# Reading a nanobody's interface with a SnoaL-like domain, one mutation at a time

The target is a SnoaL-like domain-containing protein from Streptosporangiales, and the binder is a nanobody.

Target sequence: MKEHMMSREVAKEPRDLSRLFFERVNAGDVGGVVELFEPDAVSRFPDGTLAVGHDQLRAAFEELVASGVEFSAVDDRPSLVNGDLAMTSRHLPIGDVPVEVARRQADGSWRWVLDWANVLTS

Starting nanobody sequence: QVQLQESGGGLVMTGGSLRLSCAVSGRTPDITVMAWFRQAPGKEREFVSGMKWGGDVAYSADSVKDRFTISRDKTKNTVYLQMNSLKPEDTAVYYCAALTGKFTEFFLDEKAYDYWGQGTQVTVSS

Predicted starting complex, target first:
Amino acid sequence: MKEHMMSREVAKEPRDLSRLFFERVNAGDVGGVVELFEPDAVSRFPDGTLAVGHDQLRAAFEELVASGVEFSAVDDRPSLVNGDLAMTSRHLPIGDVPVEVARRQADGSWRWVLDWANVLTS
Amino acid sequence: QVQLQESGGGLVMTGGSLRLSCAVSGRTPDITVMAWFRQAPGKEREFVSGMKWGGDVAYSADSVKDRFTISRDKTKNTVYLQMNSLKPEDTAVYYCAALTGKFTEFFLDEKAYDYWGQGTQVTVSS
Repeated sequence: MKEHMMSREVAKEPRDLSRLFFERVNAGDVGGVVELFEPDAVSRFPDGTLAVGHDQLRAAFEELVASGVEFSAVDDRPSLVNGDLAMTSRHLPIGDVPVEVARRQADGSWRWVLDWANVLTS
Repeated sequence: QVQLQESGGGLVMTGGSLRLSCAVSGRTPDITVMAWFRQAPGKEREFVSGMKWGGDVAYSADSVKDRFTISRDKTKNTVYLQMNSLKPEDTAVYYCAALTGKFTEFFLDEKAYDYWGQGTQVTVSS
């Protein structure tokens, strides 16, 4: 089976990004998770480490998928949108507040460019 | 590598209290969450209570949230579980676990935890 036989849903709105992220993690679809990010996106994980770009993001998400975890649904807060930029966020039960910046792509879909897993300071 | 050692289990009467301890030692990766899980006979291991290692935020399962409190002493690298108003259904082996991965959003899932203690038995008698 080649990728041309399977077409992935794109994020039509900024809030689609978190839903697609968790669905694709739960499905073990690492390539689909990485596609939610721009090629040079930067993520800061809860342990303070950075992943810069698709290669480092893929390595982190391969590790995540290999663990076999499944995500329980968490509702996003309303997105804040200005033109081609949006902020997305959510509250996690353990108290973390992930915040991301998304950008509108040429085809009208959205991808994450910055991901700060917990913006609450110590 | 991180090593976890539980203590404080034992036999207690219904309505009693116990405090479990988990000593954290070894060369640290970045621990992000410490948690207690338990496994009753014939049941799957279940989440009890967890807390952020770098802060004071905690989350407990609904069945214990009014009775159990997780805490830590960062100067001794020790995590505690204060268990009050114990019931026979709290009888289980209790495990301390450390999440050192990047994905704290999965903290309720035992598969997210990289390091585990050997467990300590808690038995609550009528």

Residues are numbered sequentially along each chain as shown, so the nanobody's numbers follow no antibody scheme. Every structure and every outcome here is a model's computed view of the interface; nothing has been measured in a laboratory.

What does the site look like? The target offers two greasy areas. One is built around L64, V69 and F71, the other around P93 and I94. Charged residues sit among them: D47, E63, E70 and D96 are acidic, while R90 is basic. The nanobody reaches this surface mostly with its third loop, CDR3, where F106 sits against the first greasy area and F107 against the second. CDR1 and CDR2 contribute at the edge, with K52 forming a salt bridge to D96.

Each variant below is compared with the parent sequence, meaning the best design so far.

## 1. T104W

T104 lies in CDR3, where it rests on target P46 and hydrogen-bonds to D96. Would T104W disrupt binding to the target?

Yes, binding is predicted to be disrupted, and the starting design remains the parent sequence. The model no longer places W104 with confidence, so no new contacts can be read. Tryptophan is far larger than threonine, and its bulk may not suit this spot.

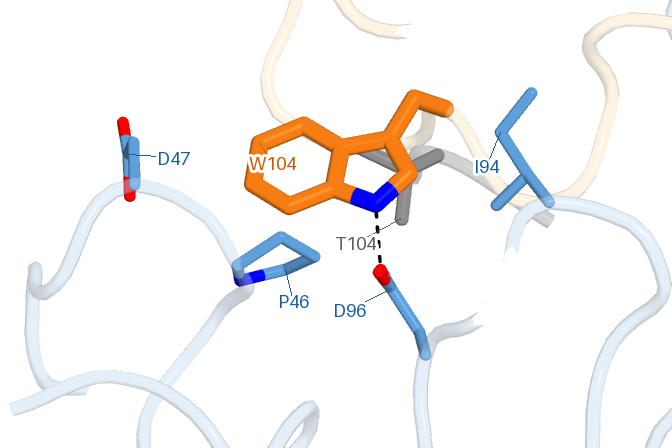
Close-up of T104W, with the old side chain in gray, the new one in orange and target residues P46, D47, I94 and D96 in blue. Each close-up shows one of several predicted models, with close polar atoms joined by dashes; the discussion ignores those that don't recur across predictions.

## 2. V57F

V57, in CDR2, touches target I94. Does V57F weaken or strengthen binding to the target?

Neither, by prediction; it's steady, and the parent sequence is kept. F57 still touches I94 and also reaches G95. Both side chains are hydrophobic, which probably explains why the larger one is tolerated beside I94 without bringing a gain.

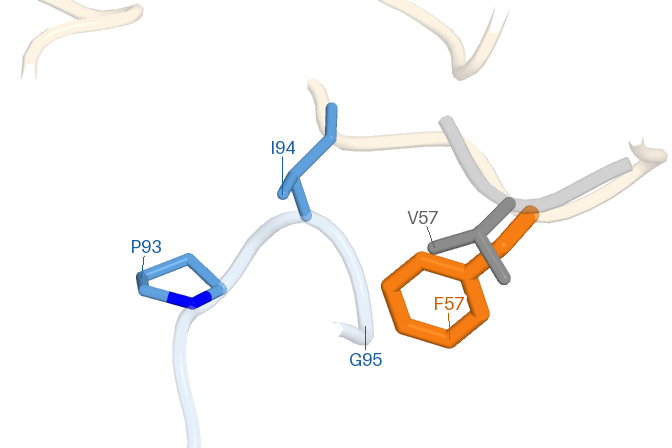
Close-up of V57F near target residues P93, I94 and G95.

## 3. F106N

F106 sits in CDR3 and touches a whole cluster on the target: V25, L64, V69, E70 and F71. Is the F106N variant a weaker or stronger partner for the target?

Much weaker, according to the model, and the parent sequence stands. N106 has no reliably predicted position. Asparagine is small and polar, so it likely cannot replace a large aromatic ring among mostly hydrophobic neighbors.

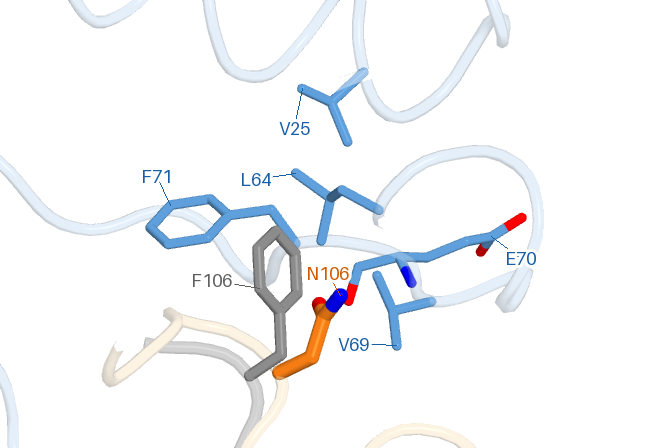
Close-up of F106N, with the variant laid onto the earlier design's pose, near target residues V25, L64, V69, E70 and F71.

## 4. T104N/F107W

Two CDR3 residues change together. T104 touches P46 and hydrogen-bonds to D96, while F107 rests on P93 and I94. Would T104N/F107W disrupt binding to the target?

Yes, severely, the prediction says, so the parent sequence is unchanged. Neither N104 nor W107 is placed with confidence. The larger tryptophan may crowd the P93 and I94 area, but the two mutations came together and the loss cannot be assigned to either one.

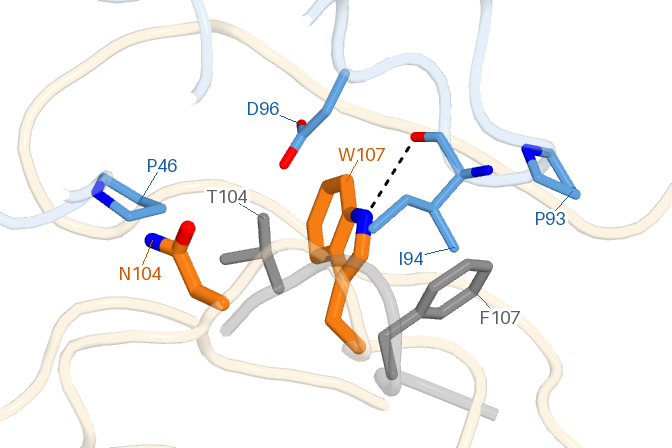
Close-up of T104N/F107W near target residues P46, P93, I94 and D96.

## 5. F103M/D109Q

F103 touches target F45, A60, F61 and L64. D109, near the end of CDR3, touches V69, and its side chain hydrogen-bonds to the backbone of E70. Does F103M/D109Q weaken or strengthen binding to the target?

It strengthens binding, by prediction, and F103M/D109Q is carried forward in the new parent sequence. M103 now touches E63, L64 and S67, while Q109 keeps both of D109's contacts. Nearby, K102 gains a salt bridge with E63 and E105 gains one with R90, though T104 loses its hydrogen bond to D96. The new salt bridges are a plausible source of the gain, but the pair leaves the credit undivided.

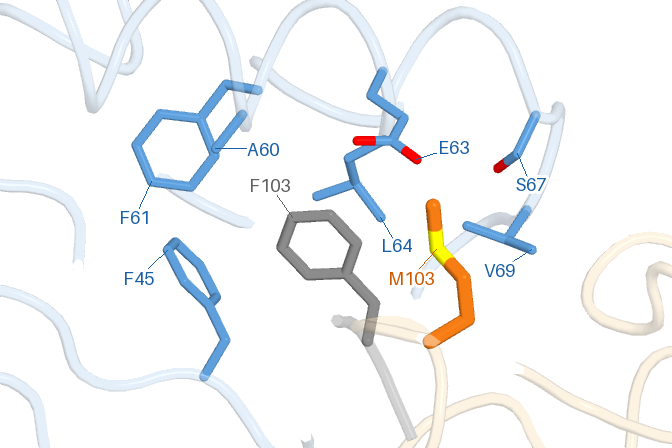
Close-up of F103M near target residues F45, A60, F61, E63, L64, S67 and V69.

## 6. G101N

G101, in CDR3, makes only slight contact with P46 and D47. Is the G101N variant a weaker or stronger partner for the target?

Apparently neither, in the model's estimate, and the parent sequence stays in place. N101 makes no lasting contact with the target, and neighboring K102 loses its salt bridge with E63 and its contact with A60. Those losses would suggest a penalty, so the contacts don't explain the steady result.

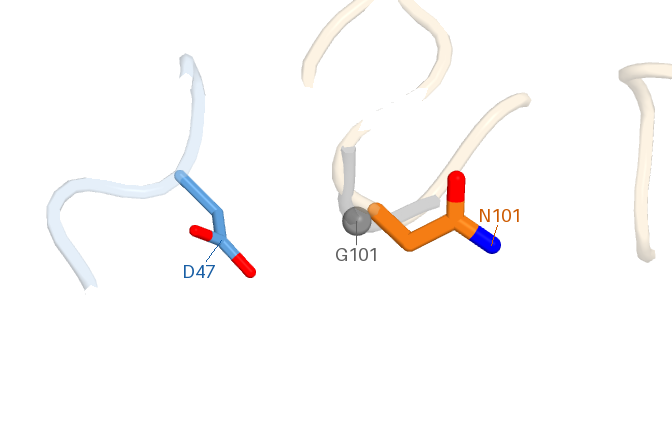
Close-up of G101N near target residue D47.

## 7. F106Y

F106 now touches L64, V69, E70 and F71. Tyrosine keeps the aromatic ring and adds a hydroxyl group. Would F106Y disrupt binding to the target?

Yes, and the predicted loss is large, so F106 stays in the parent sequence. The model finds no dependable position for Y106. The added polar group is probably unwelcome in a mostly hydrophobic setting.

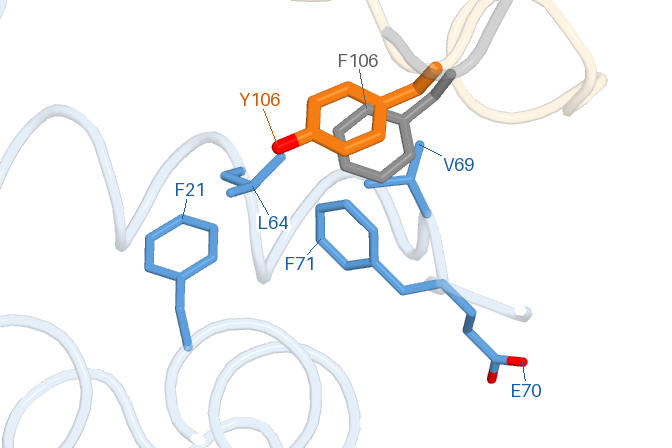
Close-up of F106Y near target residues F21, L64, V69, E70 and F71.

## 8. M51W/F107M

M51, in CDR2, just grazes I94, while F107 rests on P93 and I94. Does M51W/F107M weaken or strengthen binding to the target?

It weakens binding, by prediction, and the parent sequence is retained. W51 finds no stable target contact, and M107 keeps I94 but loses P93. The surroundings rearrange too: K52 and V57 no longer rest on I94, although K52's side chain gains a hydrogen bond to that residue's backbone. Losing the flat aromatic ring of F107 may matter, but this pair cannot show it alone.

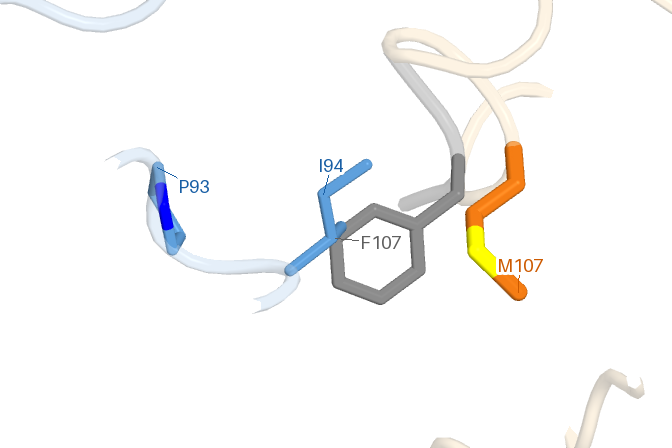
Close-up of F107M, from the M51W/F107M variant, near target residues P93 and I94.

## 9. K102Q

K102 touches F45 and A60 and forms a salt bridge with E63. Is the K102Q variant a weaker or stronger partner for the target?

Far weaker, it appears from the prediction, and K102 remains in the parent sequence. Q102 is not confidently placed. Glutamine is polar but uncharged, so it cannot form the salt bridge that lysine makes here, which is the likely reason for the loss.

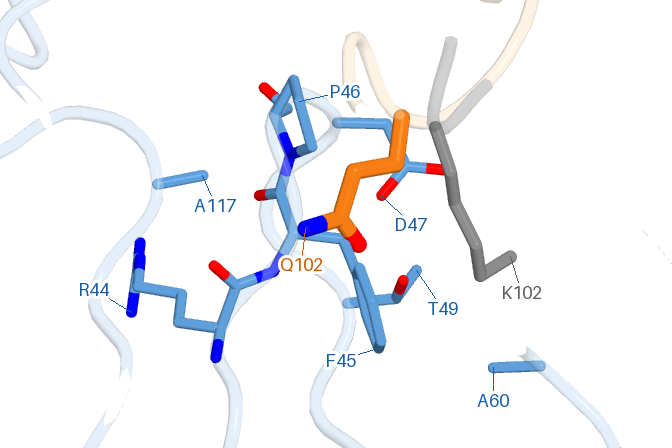
Close-up of K102Q, with the variant laid onto the earlier design's pose, near target residues R44, F45, P46, D47, T49, A60 and A117.

## 10. I31S

I31, in CDR1, has no stable contact with the target in the parent sequence. Would I31S disrupt binding to the target?

No, it is predicted to enhance binding, and by a wide margin; I31S joins the parent sequence. S31 itself only grazes P46 and D47. Around it, K102 adds a salt bridge with D47, V33 touches I94 and K52 rests on D96, while T32 lets go of D47. A small polar residue probably suits the edge near charged D47 better than a greasy isoleucine, though such light contact hardly accounts for so large a gain.

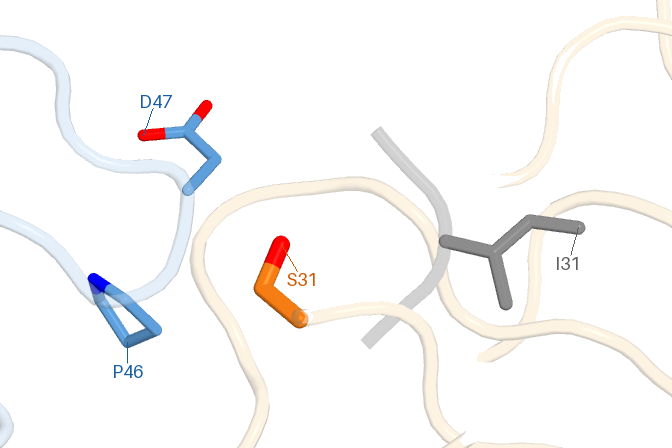
Close-up of I31S, with the old binder laid onto the new pose, near target residues P46 and D47.

## 11. T104R

T104 still touches P46, but no longer hydrogen-bonds to D96. Does T104R weaken or strengthen binding to the target?

It weakens binding, the model predicts, so T104 is kept in the parent sequence. Yet R104 touches both P46 and D96 and forms a salt bridge with D96. K52, which already pairs with D96, loses its packing there. The new arginine may therefore compete with a lysine that was already serving the same acid.

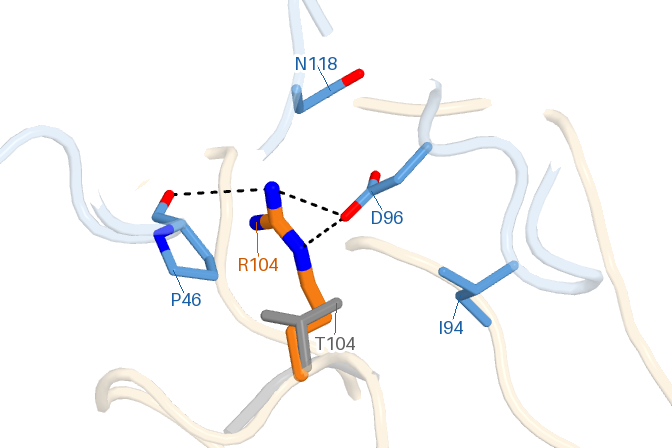
Close-up of T104R near target residues P46, I94, D96 and N118.

## 12. E105K/F106Y

E105 forms a salt bridge with R90 and rests on L92. Its neighbor F106 touches L64, V69, E70 and F71. Is the E105K/F106Y variant a weaker or stronger partner for the target?

Much weaker, by prediction, and the parent sequence is unchanged. K105 keeps L92 but pairs with D76 and E100 instead of R90, while Y106 touches only F71 and V74. The lysine's positive charge cannot pair with R90, and that may be part of the problem, but the variant doesn't separate its effect from that of F106Y.

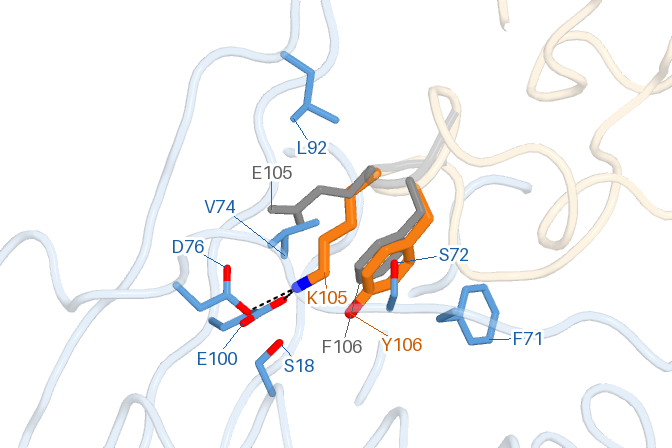
Close-up of E105K/F106Y, with the old binder laid onto the new pose, near target residues S18, F71, S72, V74, D76, L92 and E100.

## 13. K102W/E105V

K102 touches F45 and forms salt bridges with D47 and E63. E105 pairs with R90 and rests on L92. Would K102W/E105V disrupt binding to the target?

Yes, binding is predicted to be disrupted, and both charged residues stay in the parent sequence. W102 does touch F45, A60 and L64 and hydrogen-bonds to E63, but V105 merely grazes L92. The likely cost is the loss of salt bridges at both positions, with neither mutation's share known.

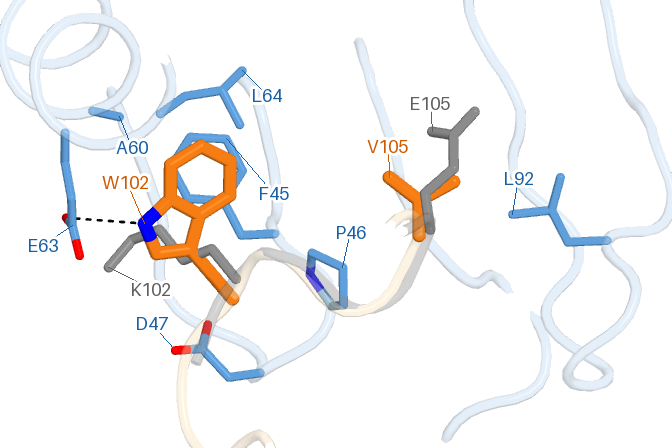
Close-up of K102W/E105V near target residues F45, P46, D47, A60, E63, L64 and L92.

## 14. F107M

Here the F107 change is made alone. The phenylalanine rests on P93 and I94. Does F107M weaken or strengthen binding to the target?

It weakens binding, according to the prediction, so F107 stays. M107 holds I94 but gives up P93, and V33, K52 and V57 each lose a contact nearby. Methionine is hydrophobic too, which suggests that the aromatic ring itself is useful against P93.

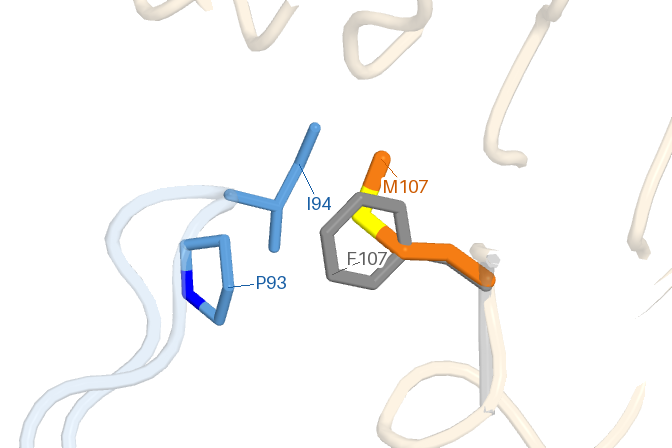
Close-up of F107M near target residues P93 and I94.

## 15. E105R

E105 pairs with R90 and rests on L92. Is the E105R variant a weaker or stronger partner for the target?

Weaker, it appears from the model, and the parent sequence keeps its glutamate. R105 touches F71 and L92, but its positive charge now sits close to that of R90. Repulsion in place of a salt bridge is the probable reason.

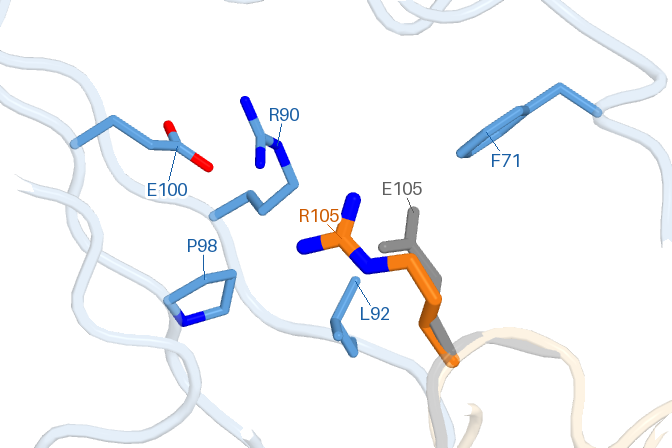
Close-up of E105R near target residues F71, R90, L92, P98 and E100.

## 16. S31R/K52E

S31 grazes P46 and D47. K52, in CDR2, touches I94 and D96 and forms a salt bridge with D96. Would S31R/K52E disrupt binding to the target?

Yes, drastically, by prediction, and the parent sequence is untouched. Neither R31 nor E52 is confidently placed. Glutamate at 52 would bring a negative charge toward acidic D96, a likely handicap, though S31R may also contribute.

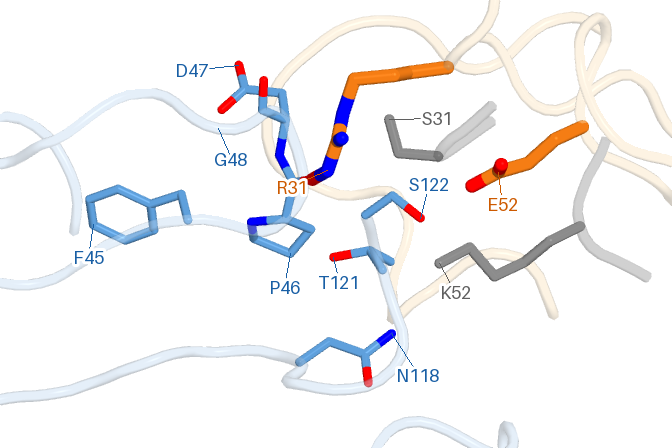
Close-up of S31R/K52E near target residues F45, P46, D47, G48, N118, T121 and S122.

## 17. S31T/T104R

S31 grazes P46 and D47, while T104 touches P46. Does S31T/T104R weaken or strengthen binding to the target?

It weakens binding, the model predicts, and the parent sequence remains. T31 grazes the same two residues as S31. R104 touches P46 and forms a salt bridge with D96, while K52 again loses its packing on D96. T104R alone is also predicted to be worse, so it may account for this loss; the effect of S31T alone is unknown.

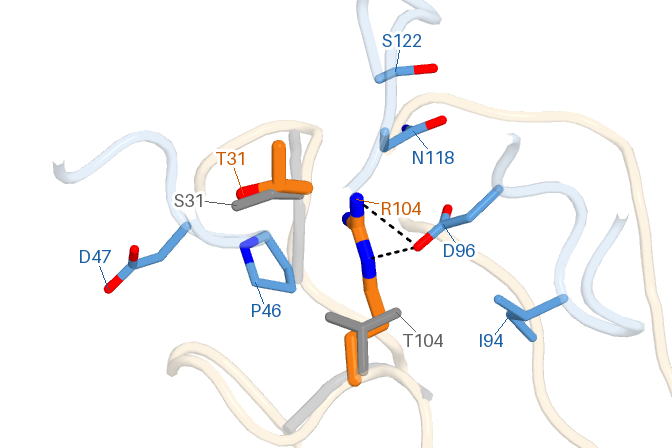
Close-up of S31T/T104R near target residues P46, D47, I94, D96, N118 and S122.

## 18. G50W/F106V

G50, in CDR2, grazes I94, and F106 touches L64, V69, E70 and F71. Is the G50W/F106V variant a weaker or stronger partner for the target?

Far weaker, by prediction, so the parent sequence stands. W50 gains P93 and I94, but V57 and Y59 lose contacts in that area, and V106 reaches only V69 and F71. Valine is smaller than phenylalanine and probably fills less of the space at 106, although G50W may share the blame.

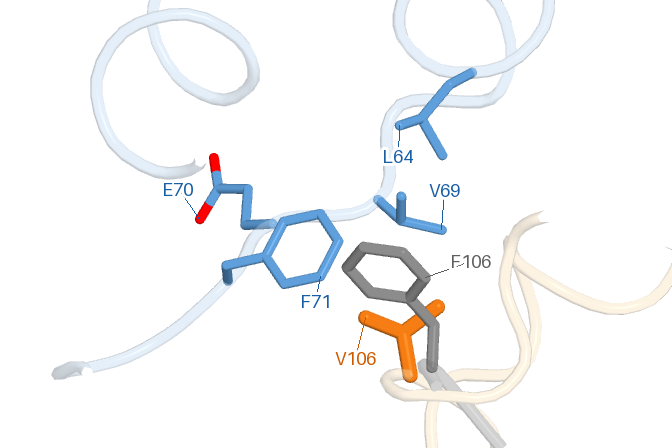
Close-up of F106V, from the G50W/F106V variant, near target residues L64, V69, E70 and F71.

## Which design comes out best?

The best design is the parent sequence set by I31S, which also carries F103M/D109Q. It is predicted to be far better than the starting design, and its interface is modelled with confidence.

Final nanobody sequence: QVQLQESGGGLVMTGGSLRLSCAVSGRTPDSTVMAWFRQAPGKEREFVSGMKWGGDVAYSADSVKDRFTISRDKTKNTVYLQMNSLKPEDTAVYYCAALTGKMTEFFLQEKAYDYWGQGTQVTVSS

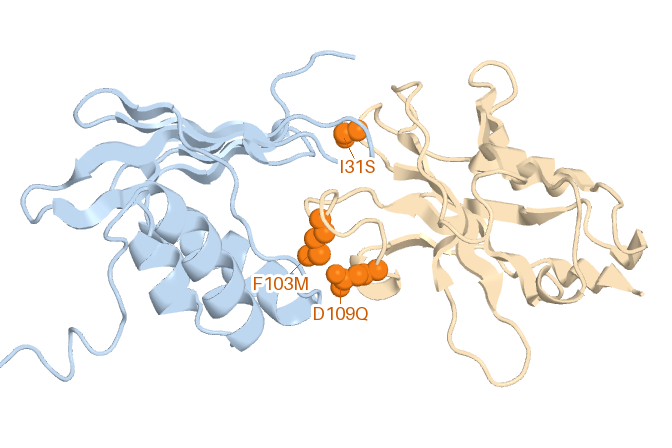
The whole final complex, with the target in pale blue, the binder in pale orange and the side chains that differ from the start shown as orange spheres.

## What does this target want from a binder?

Above all, the predictions favor phenylalanine at 106, against L64, V69, E70 and F71. Asparagine and tyrosine each cost a great deal alone, and valine does no better in its pair. Position 107 favors phenylalanine too: methionine alone is worse, and tryptophan fails alongside T104N.

Charge needs to match its partner. K102 faces D47 and E63, and losing its charge to glutamine is very costly. E105 faces R90, where arginine is worse alone, and lysine and valine fail in pairs. K52 faces D96, and a lysine there looks sensible, though its reversal to glutamate was tried only with S31R.

T104 favors staying a modest threonine. Tryptophan and arginine are both worse alone, even though arginine gains a salt bridge, so an added contact is no guarantee of a better design. At the edge, serine at 31 is strongly favored over isoleucine, while V57F and G101N make little difference. M103 and Q109 are favored as a pair, with their separate shares unknown.

What should a designer avoid, then? The predictions advise against polar groups at 106, mismatched charges near R90, and bulk at 104.